# An antibody Fv against an anti-sigma factor antagonist

How do you cover a patch of leucines, phenylalanines and small side chains when it is bordered by arginines, a lysine and an aspartate? That is the problem posed by this largely helical site on an anti-sigma factor antagonist from Pseudomonadota. Greasy surface needs a close fit, while buried charges need partners.

Our target: MMQVDVRDDAGIVLIEPTGDIDGKTAPDFQDQVLVRVQPGARIVLNLARVPFMSSAGLRSMLLIYREAKSRGAKVVLAQVNKDIRGSMSATGFLSFFVVCDSVQDGMREAGG

Our starting Fv: VH: EVKLQESGPSLVKPSQTLSLTCSVTGDSDPDSAWSWIRQFPGNRLEYMGFVYSSGRTYYNPSLKSRISITRDTSKNQYYLDLNSVTTEDTAVYYCANDGSAYWGQGTTVTVSS VL: DIELTQSPATLSVTPGNSVSISCRASQSLSDDSLGALLFWYQQKSHESPRLLIKYVDILESGIPSRFSGSGSGTDFTLSINSVETEDLAVYFCQQAEDFKFTFGGGTKLEIK

Predicted structure:
């Protein structure tokens, strides 16, 4: 079971998973994020506490991207480590999301 | 825009090491992964491996004992070394980026005595 | 490794007609239609491959809308509606499960 902290900050939903996103945790991670992807939602997904993301995690991110696009929601990523960025780059995934270096920048991007 | 250019020898003798350079110009993500892909006579494509900005690599298991992919970020260059080549390594070699959205023009390498 | 088998190997078409190219995986790439890490490339004579479609059905920027992708599980399709003479090329599928990238053998599209 993966810990996912969620809070609302000025109309922006901040989602902070902790731990690896792999074949064991990706379904739970995905379900917890998707329930927040409401029409017009503004979401920052802070990956500061996510050391590793497998291809199963990328599938979950792809489903999150598709749902957000379908519902006119905006999902911004923050604090993505270099290994995860590399994996996203190798699969052409980075162009789907705006990636920010800080949660503060992510909040600004999601609010805009 | 990102532009990639492969360079290196066009002819290598069997048992030698094939060494290629990918030079990158334009705006590139410093945290990108950089890939090497080759195309054999008859069009078959083979993914060889990639390197992250951190230097971490992933290699195709069929090449793992012979391949090395490295980088020099100060020169914005990425390198392929393939050891102990045979005529079966004759191919066009490409570097690529962003899930292979950007490809170099390719460089033809013939392995022959 | 996951083997990708493309069919047909060669396809001849009159401009204006539509075609479909099949890519079959030796193992399921996803249990749902939207989670597969499957890509399509076009390669014209004497050129580098060009990415057409990411993640089954997402067109790469700048690719004409007459190209589309579909499929799930083991069976995936590239469709070209109203083929144009510039579409003369070899088409490849590629998968990225567990970052163990493999390509299909290619399908050559010829113009009658």
């Amino acid at each position: 079971m993966m810990q996912v902290d969620v809070r609302d900050d000025a109309g922006i939903v901040l989602i902070e998973p902790t731990g690896d996103i792999d074949g064991k945790t990706a379904p739970d991670f995905q379900d917890q994020v998707l329930v927040r992807v409401q029409p017009g939602a503004r979401i920052v997904l802070n990956l500061a506490r996510v050391p590793f993301m497998s291809s199963a995690g990328l599938r979950s991110m792809l489903l999150i991207y598709r749902e957000a696009k379908s519902r006119g929601a905006k999902v911004v990523l923050a604090q993505v480590n270099k290994d995860i960025r590399g994996s996203m780059s190798a699969t052409g995934f980075l162009s789907f999301f705006v990636v920010c270096d800080s949660v503060q920048d992510g909040m600004r991007e999601a609010g805009g | 825009e990102v532009k990639l250019q492969e360079s290196g020898p066009s002819l290598v003798k069997p048992s030698q090491t094939l060494s290629l350079t990918c030079s990158v110009t334009g705006d590139s993500d410093p945290d990108s992964a950089w890939s090497w892909i080759r195309q054999f006579p008859g069009n078959r494509l083979e993914y060889m491996g990639f390197v992250y900005s951190s230097g971490r690599t992933y290699y195709n298991p069929s090449l793992k004992s012979r391949i090395s992919i490295t980088r020099d970020t100060s020169k914005n260059q990425y390198y392929l070394d393939l050891n102990s080549v045979t005529t079966e390594d004759t191919a066009v070699y490409y570097c690529a980026n962003d899930g292979s959205a950007y490809w170099g023009q390719g460089t033809t390498v013939t392995v022959s005595s | 490794d996951i083997e990708l088998t493309q069919s047909p190997a060669t396809l001849s078409v009159t401009p204006g007609n539509s075609v479909s190219i099949s890519c079959r995986a030796s193992q399921s790439l996803s249990d749902d239609s939207l989670g597969a890490l499957l890509f399509w490339y076009q390669q014209k004579s004497h050129e580098s491959p060009r990415l057409l479609i990411k993640y089954v059905d997402i067109l790469e920027s700048g690719i004409p809308s007459r190209f589309s992708g579909s499929g799930s599980g083991t069976d995936f399709t590239l469709s070209i509606n109203s083929v144009e003479t510039e579409d003369l090329a070899v088409y490849f599928c590629q998968q990225a499960e567990d970052f163990k990238f493999t390509f299909g053998g290619g399908t050559k599209l010829e113009i009658k």

Structures and binding effects alike are computed here, and may be mistaken. Numbering runs sequentially along each chain. Antibody residues are labelled heavy-chain or light-chain; all others belong to the target.

## The central patch and CDR-H2

Trial 1 combines heavy-chain S32→K / heavy-chain A33→M / light-chain Y55→Q. The serine grazes target S89, and the alanine packs on A90 while its backbone bonds to S89. The tyrosine lies against L62, F93 and F96 and hydrogen-bonds to T91 and R66. The variant ranks lower than the start. Lysine only brushes G86, methionine shifts to G86 and S87, and glutamine gives up L62, F96 and R66. Losing the ring plausibly hurts, though any of these mutations could contribute.

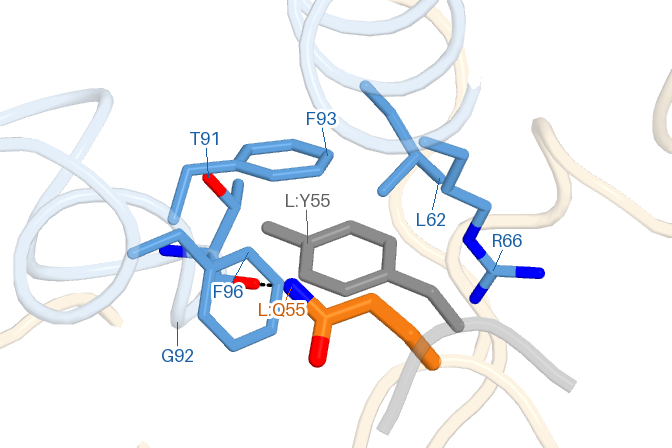
Light-chain Y55→Q near target L62, T91, F93 and F96, with the old side chain gray, the new one orange and target residues blue. These views use one predicted model apiece and draw its polar contacts as dashes; a bond that most other predictions lack is treated as absent in the text.

Trial 2 makes light-chain F99→D alone, replacing a ring that rests on target L58, S87 and T91. Computed binding goes down. Aspartate finds no lasting partner, which suggests that this spot prefers nonpolar bulk to a short, charged group.

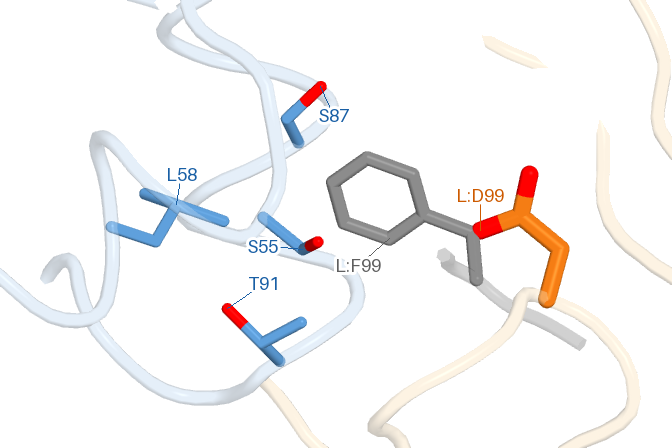
Light-chain F99→D with target S55, L58, S87 and T91.

In trial 3, heavy-chain Y52→T removes a tyrosine that covers target D83, G86 and S87 and hydrogen-bonds to S87. This ranks better and becomes the current lead. Threonine touches only G86, while light-chain F99 gains S54. Perhaps the smaller residue lets the surfaces settle together.

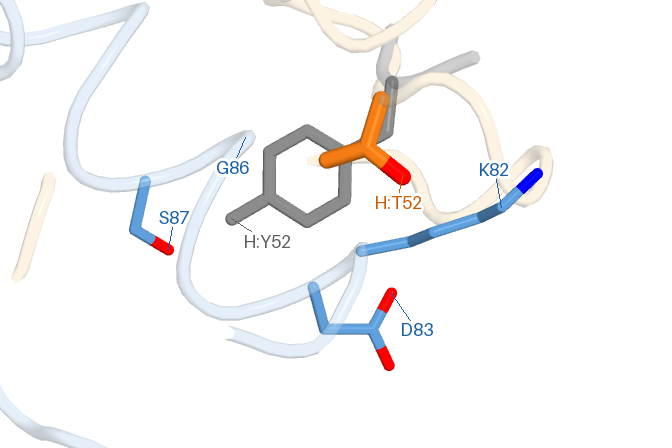
Heavy-chain Y52→T beside target D83, G86 and S87.

## CDR-H2 and the light-chain loops

Trial 4 is heavy-chain T52→Y / light-chain G35→L / light-chain D98→T. The threonine sits on target G86, the glycine skims R59, L62 and L63, and the aspartate bonds to S55 through side chain and backbone. Computed binding falls sharply. Tyrosine regains S87 and leucine packs where glycine skimmed, but the new threonine lets go of S55. Undoing trial 3 probably explains part of the fall, and losing S55 may add to it.

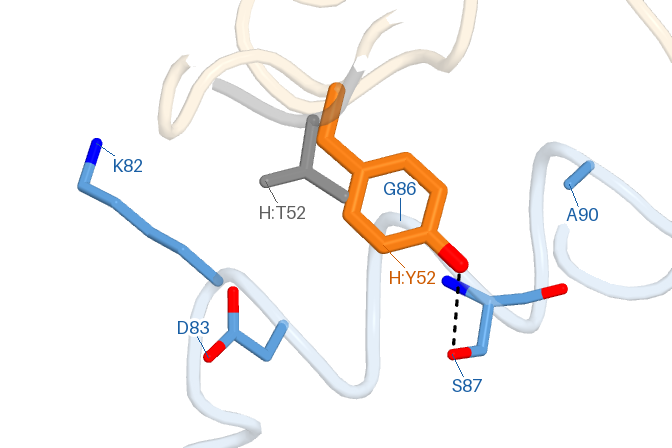
Heavy-chain T52→Y among target D83, G86, S87 and A90.

For trial 5, take light-chain I58→N / D98→L. Isoleucine packs on target R66 and F96, and aspartate holds S55 as before. The pair ranks far below the current lead. Asparagine retains only F96, and leucine only the backbone bond to S55. Light-chain L34 also leaves R66, so both ends of the light chain's footprint may be loosening.

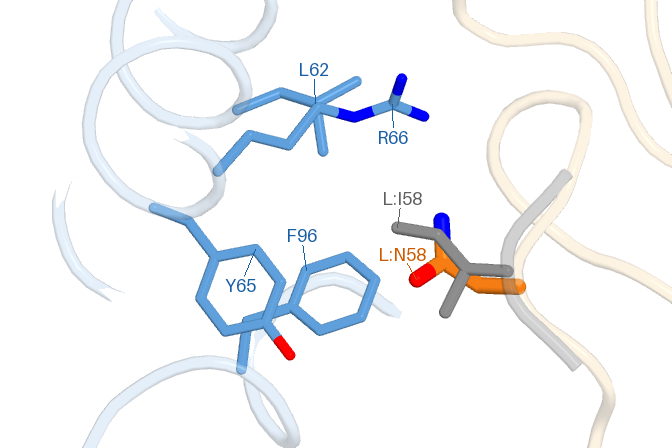
Light-chain I58→N near target Y65, R66 and F96.

Trial 6 brings light-chain D57→Q / D98→H / F99→S. These positions supply, respectively, a salt bridge to target R66, hydrogen bonds to S55, and packing from S54 across to T91. The result ranks far worse. The complex cannot be placed reliably, so we have no new contacts to read. Removing so much together may leave too little to orient the antibody.

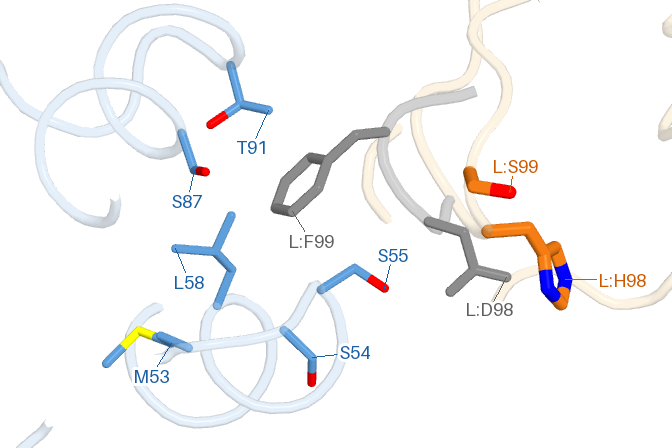
Light-chain F99→S / D98→H, laid onto the earlier design's pose, with target S54, S55, L58 and T91.

## CDR-H3 and CDR-L1

Trial 7 pairs heavy-chain G99→P / light-chain L34→G. The glycine makes a backbone hydrogen bond with target S89, and the leucine packs on R66 and bonds to it through its backbone. Computed binding goes up, and we carry both mutations forward. Proline trades the hydrogen bond for packing on A90 and T91. The new glycine has no stable contact, but light-chain D31 now pairs with R59. Proline may stiffen one loop while glycine relaxes the other; we cannot separate their effects.

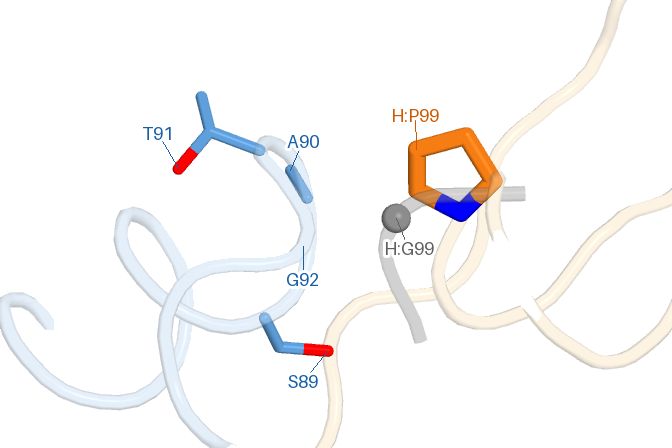
Heavy-chain G99→P facing target S89, A90 and T91.

Next, trial 8 introduces heavy-chain F50→H / light-chain G35→L / light-chain L37→F. Beforehand, phenylalanine packs on target A90, glycine lightly touches R59 and L62, and leucine leans on R59. This variant ranks much lower. Histidine hardly reaches A90. The enlarged light-chain residues spread along the R59 helix, yet light-chain E97 and D98 each lose a bond to S55. The added bulk may be displacing CDR-L3.

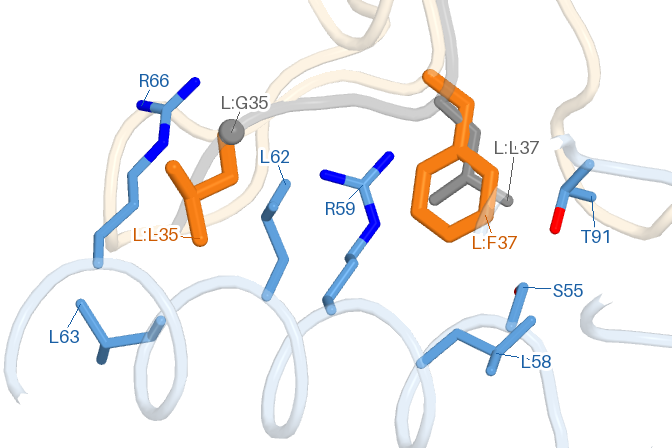
Light-chain L37→F / G35→L along target S55, L58, R59, L62 and L63.

Trial 9 changes just light-chain S33→Y, where serine lies against target R59. Computed binding is about level, and the current lead stays. Tyrosine reaches P27 and Q30 instead, apparently exchanging one peripheral contact for another of similar value.

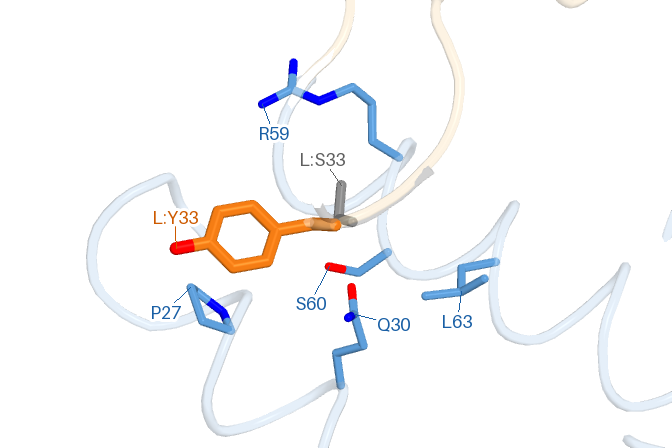
Light-chain S33→Y near target P27, Q30 and R59.

## The heavy-chain side of the site

In trial 10 we have heavy-chain S54→R / D98→N. Serine hydrogen-bonds to target D83, while aspartate only grazes S89 and G92. Computed binding drops steeply. Arginine packs on K82 and D83 without forming a salt bridge, and asparagine rests on S89. A lost hydrogen bond and a positive charge beside K82 are plausible costs, though the asparagine may matter too.

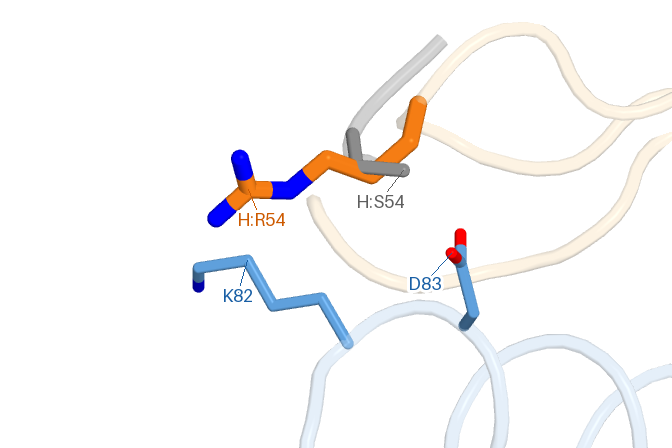
Heavy-chain S54→R beside target K82 and D83.

Trial 11 tries heavy-chain A33→I / R56→N. Alanine fits against target G86 and A90 with its backbone bonded to S89, and arginine forms a salt bridge with D83. The design ranks far lower. Isoleucine keeps the packing but loses the S89 bond. Asparagine hydrogen-bonds to D83, while heavy-chain T52 and S54 stop doing so. The branched isoleucine may prop the helix away, or CDR-H2 may miss its positive charge.

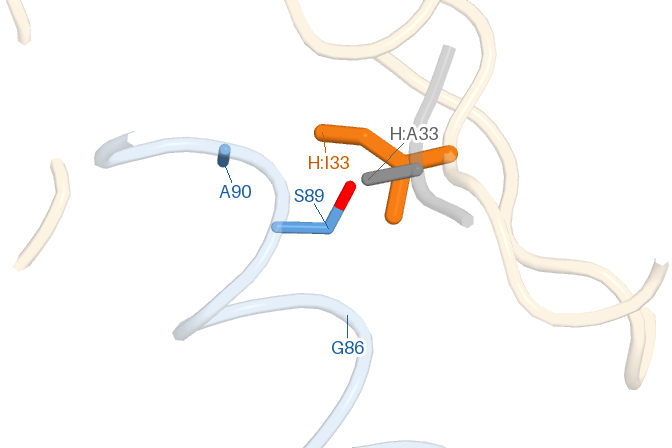
Heavy-chain A33→I against target G86, S89 and A90.

## Around target R59 and T91

Trial 12 is light-chain S33→N / F39→S / D57→L. The original residues contact target R59, T91 and R66 respectively, the last through a salt bridge. Computed binding goes down. Asparagine finds Q30 and L63, but neither other replacement holds a partner. Since light-chain position 33 tolerated tyrosine, the missing ring and salt bridge are the likelier causes.

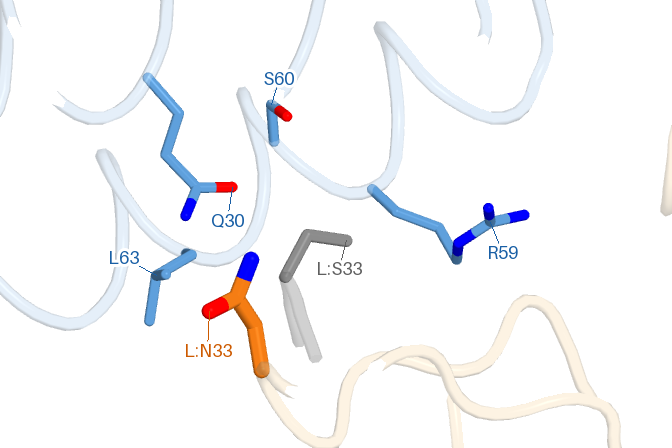
Light-chain S33→N with target Q30, R59 and L63.

Trial 13 joins light-chain L29→E / F99→P. Leucine just brushes target R59, whereas phenylalanine spans S54, S55, L58, S87 and T91. It ranks much worse. Glutamate also only brushes R59, proline makes no sustained contact, and light-chain D31 loses its salt bridge. As in trial 2, taking away the ring seems costly.

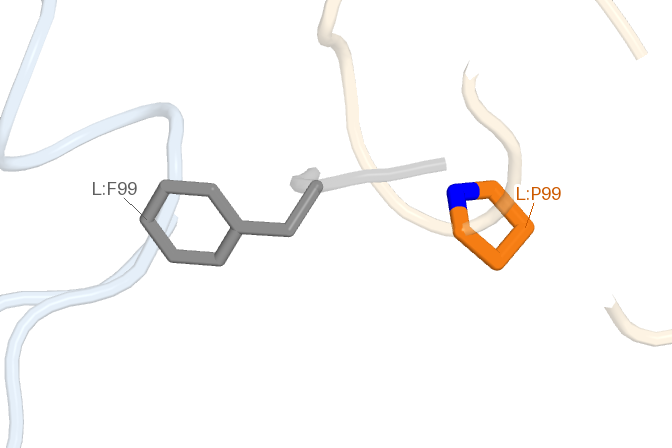
Light-chain F99→P, with the old binder laid onto the new pose and no target residue close enough to draw.

Trial 14 makes heavy-chain S54→T / heavy-chain R56→K / light-chain L37→I. Serine and arginine both engage target D83, and leucine packs on R59. The combination ranks higher and becomes the current lead. Threonine keeps the D83 hydrogen bond and adds K82, lysine packs on D83 without the salt bridge, and isoleucine adds S55. Heavy-chain D31 now pairs with K82, and the backbone of light-chain G34 bonds to R59 and R66. These conservative mutations may jointly refine the fit.

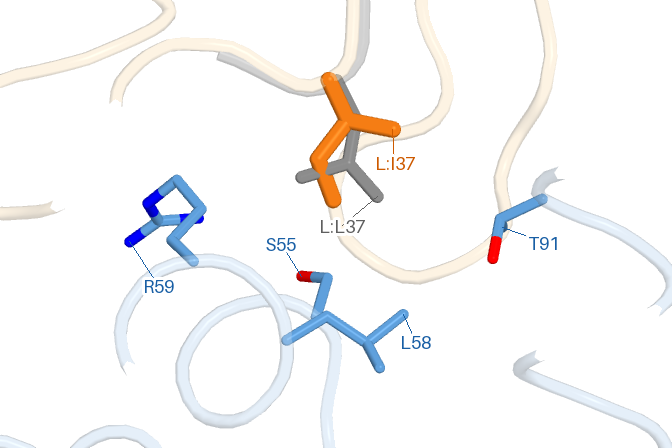
Light-chain L37→I among target S55, L58, R59 and T91.

Trial 15 is heavy-chain P99→V / light-chain E97→V / light-chain F101→L. Proline and phenylalanine both cover target A90 and T91, while glutamate bonds to S55 and pairs with R59. Computed binding goes down a long way. The heavy-chain valine restores the backbone bond to S89, but both light-chain replacements make only glancing contact. The lost charge pair and thinner packing probably outweigh that gain.

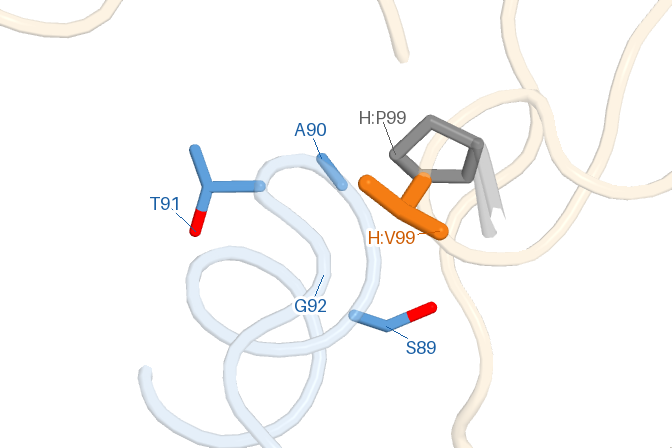
Heavy-chain P99→V beside target S89, A90, T91 and G92.

## What this target wants

The best design comes from trial 14 and ranks far above the start, with a confidently predicted interface. It carries heavy-chain Y52→T / S54→T / R56→K / G99→P and light-chain L34→G / L37→I.

Its sequence: VH: EVKLQESGPSLVKPSQTLSLTCSVTGDSDPDSAWSWIRQFPGNRLEYMGFVTSTGKTYYNPSLKSRISITRDTSKNQYYLDLNSVTTEDTAVYYCANDPSAYWGQGTTVTVSS VL: DIELTQSPATLSVTPGNSVSISCRASQSLSDDSGGAILFWYQQKSHESPRLLIKYVDILESGIPSRFSGSGSGTDFTLSINSVETEDLAVYFCQQAEDFKFTFGGGTKLEIK

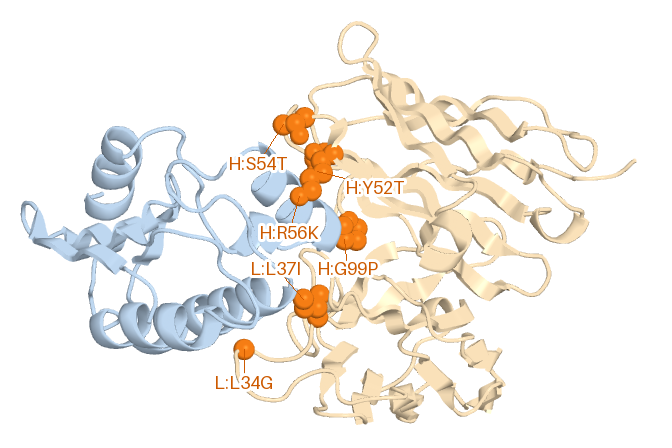
The final complex, target pale blue and binder pale orange, with side chains that differ from the start as orange spheres.

The predictions favor an aromatic center. Light-chain F99 has the most direct support, covering target L58, S87 and T91. Light-chain Y55, F39 and F101 and heavy-chain F50 and P99 complete the packing around A90 and T91, although these were changed only in combinations.

At the rim, they favor acidic and hydrogen-bonding partners: light-chain D57 for target R66, light-chain E97 for R59, light-chain D98 for S55, and heavy-chain D29 and D31 for the K82 and R85 edge. Near target D83 and G86, compact threonines at heavy-chain positions 52 and 54 fit well, alongside a basic residue at 56.

They argue against stripping the central rings or the acidic partners, and against tyrosine at heavy-chain position 52. Enlarging heavy-chain A33 or light-chain G35 also looks risky, though neither was tested alone. On this surface, a larger side chain that touches more does not necessarily improve predicted binding.